Shaping a minibinder for a RelE family toxin

The target, a type II toxin-antitoxin system RelE family toxin from Sorangiineae bacterium MSr11954: MLYSIEYTTHALKFLQALPRETGEVLFDAIERLVDNPKRKGSVRRGNTPSTFYVRVEARDQRYRVSYEIREQRLVIIVLKVNEARVRRRQ

The starting 70-residue minibinder: QAMPKKSSSEVFDLLLDIRNRLVASGIPGALAEVEVQPEDGRIRRYYVRNYSYEEAYEYYGAYGYEDDYQ

This is the structural model for those sequences.
Amino acid sequence: MLYSIEYTTHALKFLQALPRETGEVLFDAIERLVDNPKRKGSVRRGNTPSTFYVRVEARDQRYRVSYEIREQRLVIIVLKVNEARVRRRQ
Amino acid sequence: QAMPKKSSSEVFDLLLDIRNRLVASGIPGALAEVEVQPEDGRIRRYYVRNYSYEEAYEYYGAYGYEDDYQ
Repeated sequence: MLYSIEYTTHALKFLQALPRETGEVLFDAIERLVDNPKRKGSVRRGNTPSTFYVRVEARDQRYRVSYEIREQRLVIIVLKVNEARVRRRQ
Repeated sequence: QAMPKKSSSEVFDLLLDIRNRLVASGIPGALAEVEVQPEDGRIRRYYVRNYSYEEAYEYYGAYGYEDDYQ
């Protein structure tokens, strides 16, 4: 099945605020969700059956992409992108 | 009519431009649709929806504060 991608203006705002190279890495990672939206590394988020996140690393930082799969409409909705904390001992 | 191919960077810029236009419109829930042919891919359909922060929060819950990389 071929999915369309819907972005919220909220998610795009975050991507626009990043350094260009970082934003492009994240954008490319999100586009790969169309090919395999439940790919290895996707985690179902909370109690919602259709909301997931995936972690993406770019320029030594980790990001989280939160998305929803609307199977009946064949669309992936990118809800939010945020920086994920890296746990460090120091 | 042949559709011009776009690089990944050009697609990204297009979506950001659409986002800026939708926000400027001030219309809650407005939806834009565009079809793009990436350089290395098949025609892909994109949507950009004017979601408020509150609407996005409803779908996600806590806004990035619950890091779960344990």

The site spans a helical face of the target, including Leu12, Arg20 and Phe27, and an exposed strand edge around Ile5 and Tyr7. The binder lays its first helix on that face and pairs its second strand with the edge. All structures and binding outcomes here are computed, not measured.

Each variant is compared with the template, the best design so far. Changed residues are always the binder's, and the residues they contact are the target's.

What do Arg19Ala, Val23Ile, Tyr47Arg and Asp68Glu do together? In the first helix, Arg19 touches target Thr9, Leu12 and Lys13, and Val23 touches Thr9. Tyr47 lies against Ser4 and Glu6, while Asp68 pairs with Arg55 and Arg64. The predicted effect is neutral. Arg47 gains a salt bridge to Glu6 and Ile23 reaches Lys13, but Glu68 has no steady partner, so gains and losses may cancel.

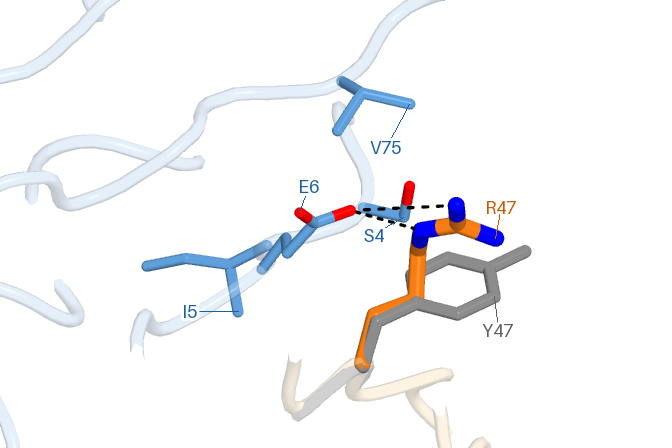
Tyr47Arg near target Ser4, Ile5 and Glu6, with the old side chain gray, the new one orange and target residues blue. Dashes in these pictures mark polar contacts in a single prediction; some don't hold up in repeat predictions, and the text doesn't count them.

How about Phe12Leu, Leu15His, Glu66Asn and Tyr69Asn? Phe12 nestles among target Leu15, Arg20, Gly23, Glu24 and Phe27, and binder Leu15 meets Tyr7, Leu12 and Phe27. The other two contribute little contact. The predicted effect is strongly negative, with no reliable placement of the binder. Shrinking one hydrophobic anchor and making its neighbor polar is the likeliest cause.

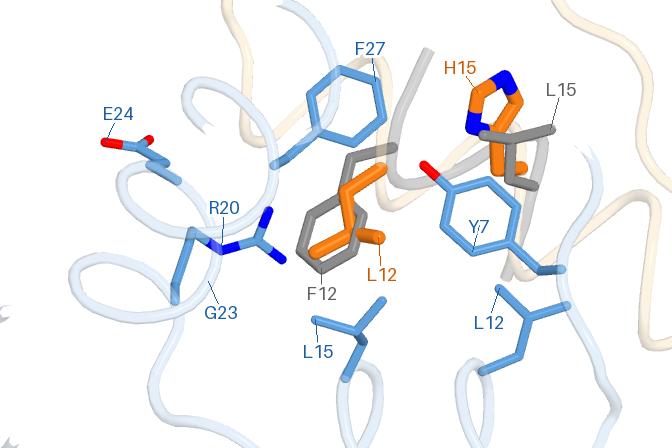
Phe12Leu and Leu15His among target Tyr7, Leu12, Leu15, Arg20 and Phe27.

What does Arg19Ala do alone? Arg19 hydrogen-bonds to the backbone of target Thr9 and packs on Leu12, with its positive charge close to Lys13. Here the predicted effect is positive, and this variant becomes the template. Alanine still touches Thr9 and Leu12, while binder Asn20 now bonds to Lys13 and Leu22 reaches Thr9. Removing bulk and repulsion probably lets the helix settle, a benefit the accompanying changes seem to have masked earlier.

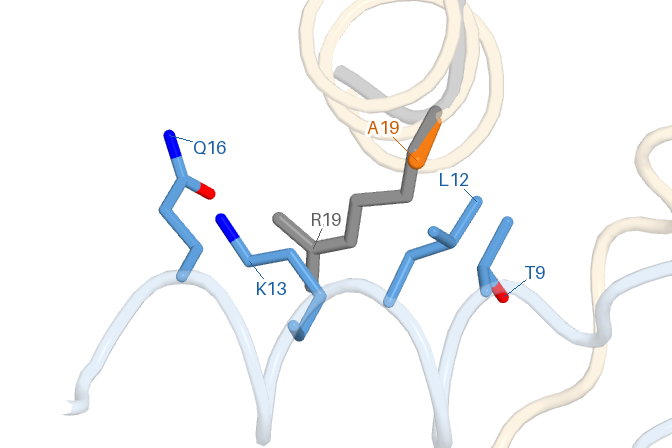
Arg19Ala beside target Thr9, Leu12, Lys13 and Gln16.

What happens with Tyr51Glu? This loop residue rests on target Thr8 and bonds to Thr9 through its backbone. The prediction is essentially unchanged. Glutamate keeps both interactions, suggesting that the ring is dispensable.

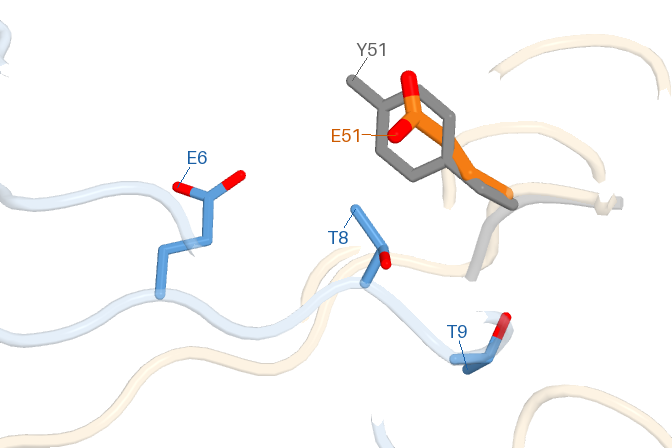
Tyr51Glu near target Glu6, Thr8 and Thr9.

And Tyr59Arg, in the second helix? In the current template, Tyr59 has no steady target contact. The predicted effect is again neutral. The arginine lands near target Arg70, a like charge, and finds no partner.

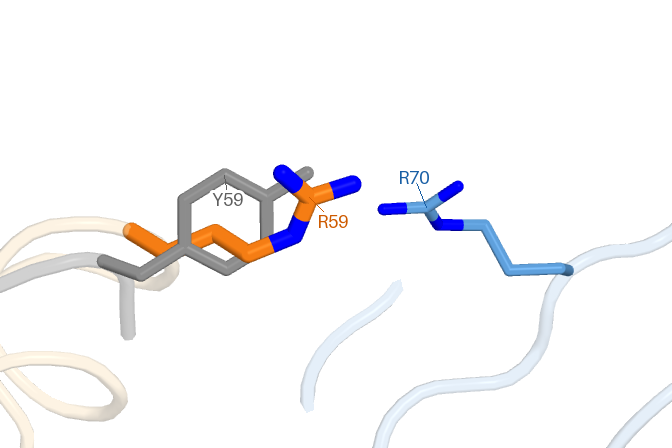
Tyr59Arg with target Arg70.

What comes of Tyr46Leu, Tyr53Lys, Tyr63Phe and Glu66Ala? Tyr46, on the pairing strand, covers target Ile5 and Tyr7 and hydrogen-bonds to Glu31. Tyr53 touches His10, Tyr63 touches Arg45 and Leu79, and Glu66 is free. Overall, the predicted effect is neutral. Leu46 only grazes the target, Lys53 loses contact and a backbone bond to Ile5 disappears. Phe63 packs on Thr51, Ser66 and Leu79, which may compensate.

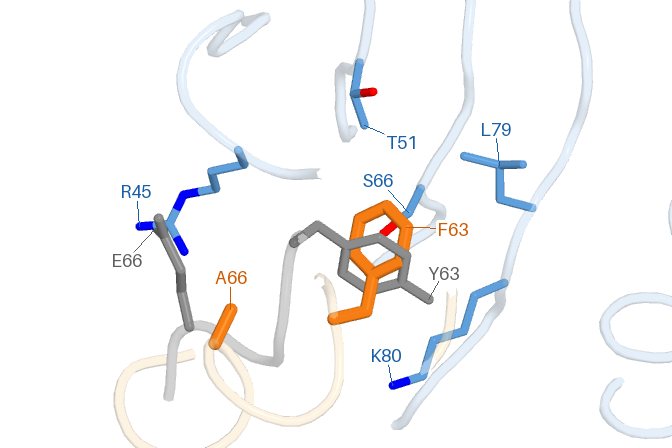
Tyr63Phe and Glu66Ala near target Arg45, Thr51, Ser66 and Leu79, with the old binder laid onto the new pose.

How does the design respond to Ser9Asn, Arg44Leu, Tyr46Ala and Gly64Asn? Ser9 bonds to target Arg20 and Glu24, Arg44 and Tyr46 both engage Glu31, and Gly64 brushes Arg45. A large negative effect is predicted, and no dependable complex emerges. Stripping both side chains that bond to Glu31 could explain it, though no change is isolated.

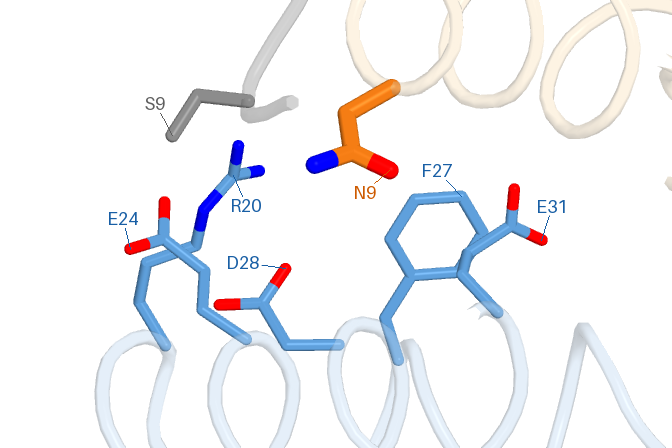
Ser9Asn near target Arg20, Glu24 and Asp28, with the variant laid onto the earlier design's pose.

What about Pro28Glu? Pro28 sits in a loop with no lasting target contact. The predicted effect is neither positive nor negative. Glutamate also stays clear of the target, and a new backbone bond from binder Tyr51 to target His10 brings no evident gain.

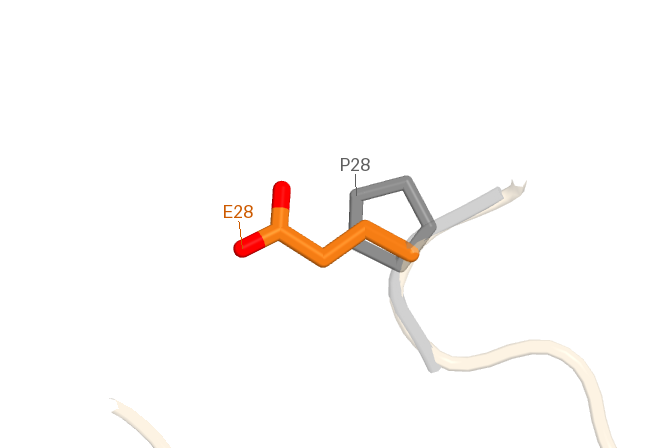
Pro28Glu, with no target residue close enough to draw.

What if Pro38Leu, Tyr51Glu, Glu58Arg and Tyr59Arg are combined? Of the old residues, only Tyr51 holds the target, at Thr8 and Thr9. The combination has a positive predicted effect, and all four changes enter the template. Arg59 now forms a salt bridge with target Glu6, and Glu51 adds a backbone bond to His10, while Leu38 and Arg58 make no steady contact. The bridge plausibly helps, but Tyr51Glu and Tyr59Arg were each neutral alone, so the gain may depend on the combination.

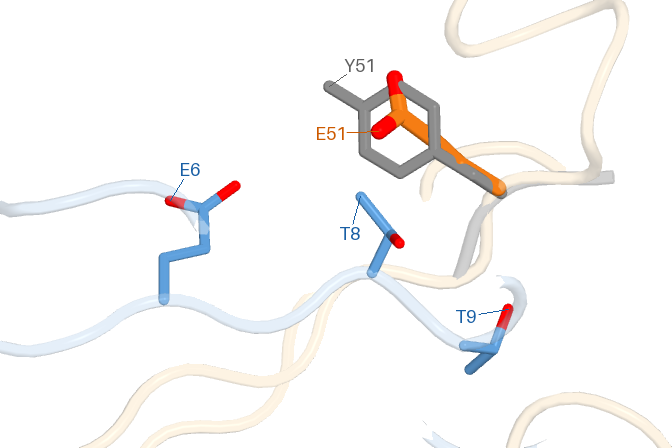
Tyr51Glu beside target Glu6, Thr8 and Thr9.

What does Val48Tyr do? Val48, in the pairing strand, packs against target Leu12. Its predicted effect is strongly negative. Tyrosine keeps that contact and adds a hydrogen bond to Thr9, but binder Phe12, Leu15 and Ala19 lose their contacts with Arg20, Leu12 and Thr9, respectively. The large ring probably wedges the first helix away from the target.

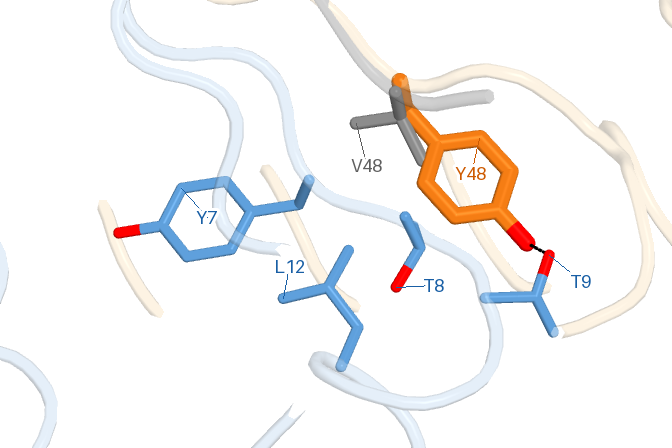
Val48Tyr among target Tyr7, Thr8, Thr9 and Leu12.

How do Leu15Asp, Arg49Lys, Tyr53Gln and Asp67Tyr fare? Binder Leu15 fills the hydrophobic patch, and Arg49 joins the strand pairing and forms a salt bridge with target Glu6. Tyr53 touches His10, and Asp67 grazes Arg45. The predicted effect is negative and large, leaving the binder without a trustworthy position. The chief suspect is Asp15, since burying a charge among hydrophobic side chains is costly.

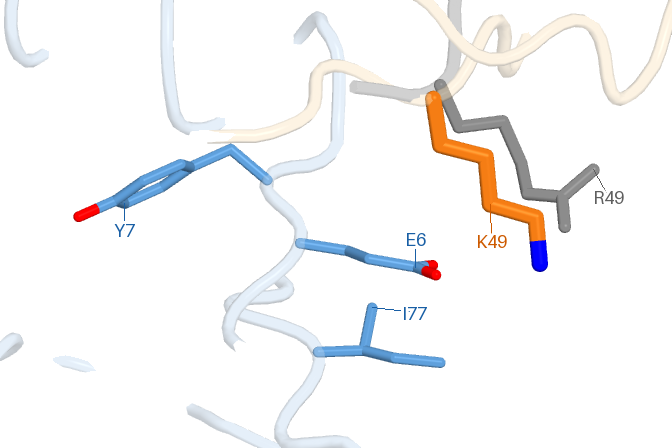
Arg49Lys near target Glu6, Tyr7 and Ile77.

What does Leu15His do by itself? The leucine lies against target Tyr7, Leu12 and Phe27. The predicted effect is negative. Histidine touches the same residues, but binder Arg45 loses its backbone bond to Ile5, and Tyr46 leaves Ile5 and Tyr7. A polar ring seems to fit this patch poorly and disturb the adjoining strand.

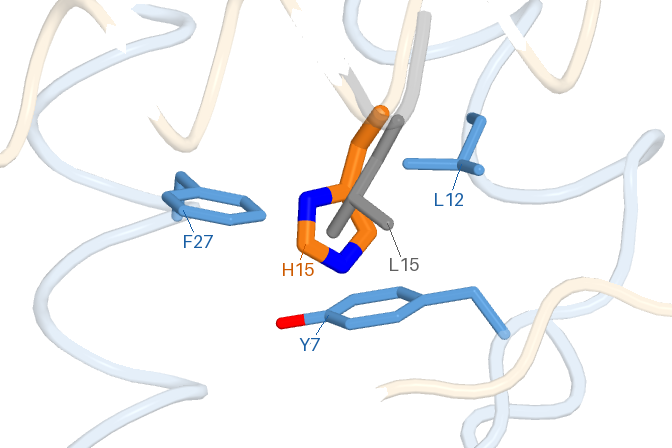
Leu15His against target Tyr7, Leu12 and Phe27.

What follows from Ser9Thr, Leu31Ile, Arg44Tyr and Gln70Lys? Ser9 bonds to target Arg20 and Glu24, while Arg44 packs on Ile5 and Val34 and pairs with Glu31. Leu31 and Gln70 make only glancing contacts. Together they have a negative predicted effect. Thr9 in the binder loses the hydrogen bonds, and Tyr44 keeps only Val34, so either loss could be responsible.

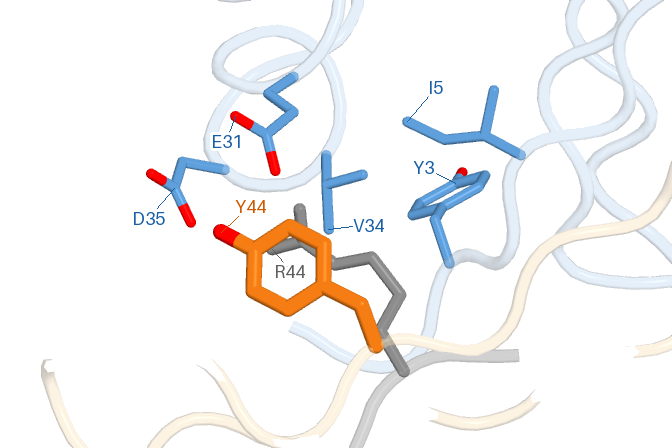
Arg44Tyr near target Ile5, Glu31, Val34 and Asp35.

And Gly64Leu, in the third helix? Gly64 has no steady target contact in this template. The predicted effect is negligible. Leucine skims target Ser66, Leu79 and Lys80, and binder Tyr60 gains a bond to Glu68, apparently too peripheral to matter.

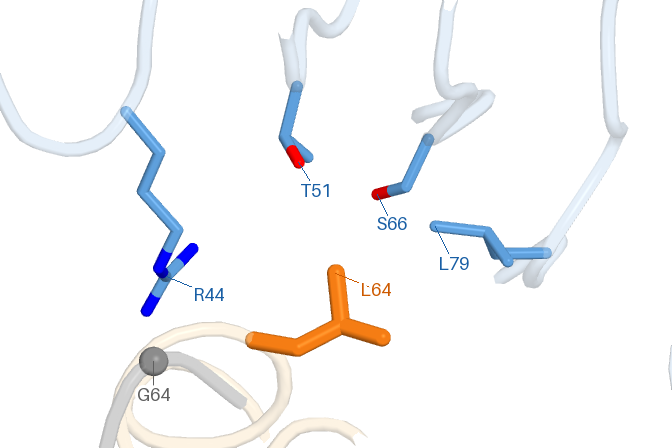
Gly64Leu near target Thr51, Ser66 and Leu79, with the old binder laid onto the new pose.

What results from Val23Ser, Arg44His, Arg59Gln and Asp68Glu? Val23 rests on target Thr9, the arginines pair with Glu31 and Glu6, and Asp68 brushes Arg64. This set is predicted to have a negative effect. Ser23 bonds to Lys13, but binder Asn20 no longer does. Both salt bridges vanish, along with a backbone bond to Ile5, and these losses probably outweigh the new bond.

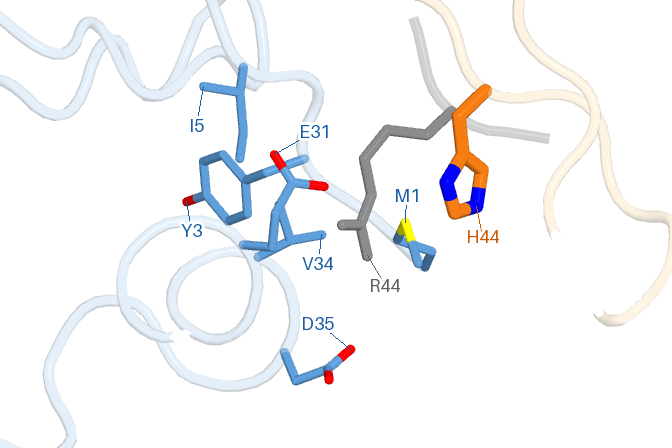
Arg44His near target Ile5, Glu31, Val34 and Asp35.

How about Asp13Glu, Leu22Asn, Asn50His and Asp68Ser? Asp13 forms a salt bridge with target Arg20, Leu22 and Asn50 contact Thr9, and Asp68 grazes Arg64. The predicted effect comes out negative. Glu13 keeps the charge but hardly touches Arg20. Asn22 and His50 bond to Thr9, yet binder Ala19, Val23 and Glu51 lose their hold on it. The lost bridge or this rearrangement may be the cause.

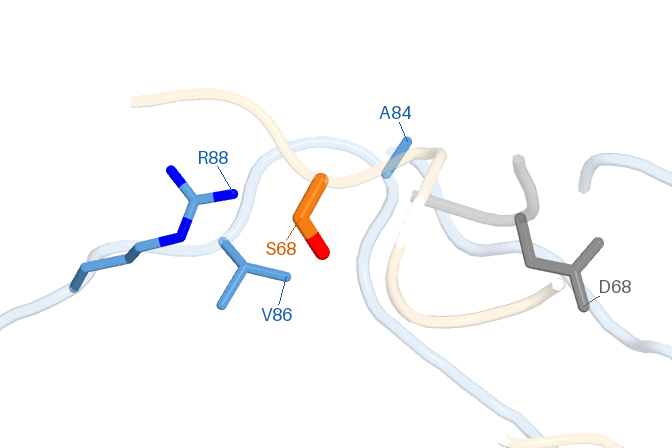
Asp68Ser near target Ala84, Val86 and Arg88, with the old binder laid onto the new pose.

What do Arg44Trp, Tyr53Asn, Tyr65Asp and Asp68Gln bring? Arg44 contacts target Ile5, Glu31 and Val34, Tyr53 touches His10, and the other two skim Lys80 and Arg64. They bring a negative predicted effect. Asn53 adds a hydrogen bond to His10, but Trp44 retains only Val34. Losing the Glu31 salt bridge is a likely cause, shared by the other replacements of Arg44, though none was tried alone.

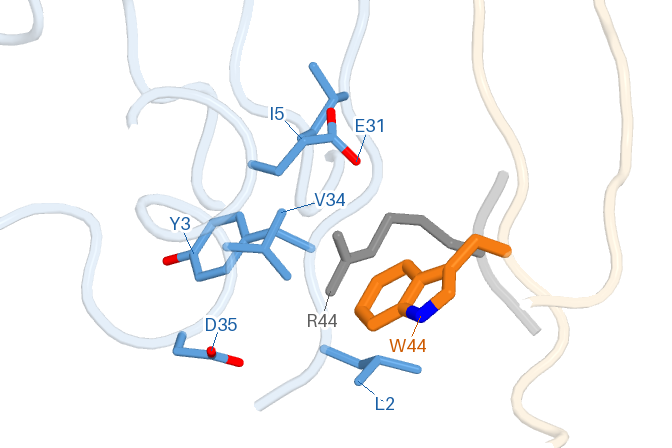
Arg44Trp near target Ile5, Glu31, Val34 and Asp35.

The best design carries Arg19Ala, Pro38Leu, Tyr51Glu, Glu58Arg and Tyr59Arg. It is predicted to bind far better than the start, with a confidently modelled interface.

Its sequence: QAMPKKSSSEVFDLLLDIANRLVASGIPGALAEVEVQLEDGRIRRYYVRNESYEEAYRRYGAYGYEDDYQ

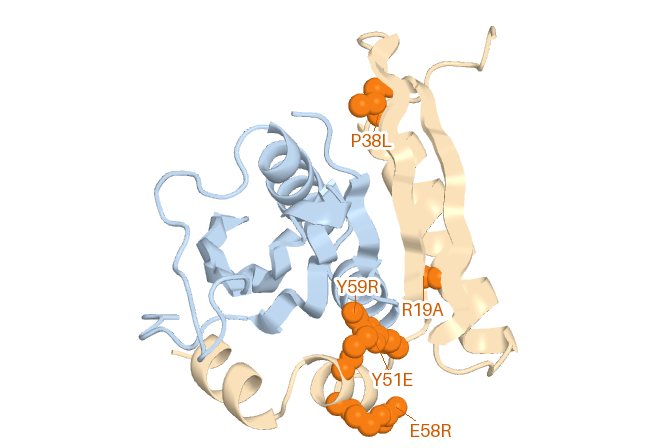
The final complex, with the target pale blue, the binder pale orange and side chains that differ from the start as orange spheres.

So what does this target want? The predictions favor hydrophobic binder residues against target Tyr7, Leu12 and Phe27: leucine at 15, compact valine at 48 and, on less direct evidence, phenylalanine at 12. They favor small, uncharged alanine at 19, near target Lys13, and binder residues 45 to 49 pairing their backbone with the target's strand edge.

Around that core, the favored design matches binder Arg44 to target Glu31, Arg49 and Arg59 to Glu6, Asp13 to Arg20, and Ser9 to Arg20 and Glu24, although support for these comes from grouped changes. Positions 28, 51 and 64 tolerate the replacements tried singly. The predictions argue against polar residues at 15, a bulky ring at 48, arginine at 19, and giving up salt bridges for an extra hydrogen bond elsewhere.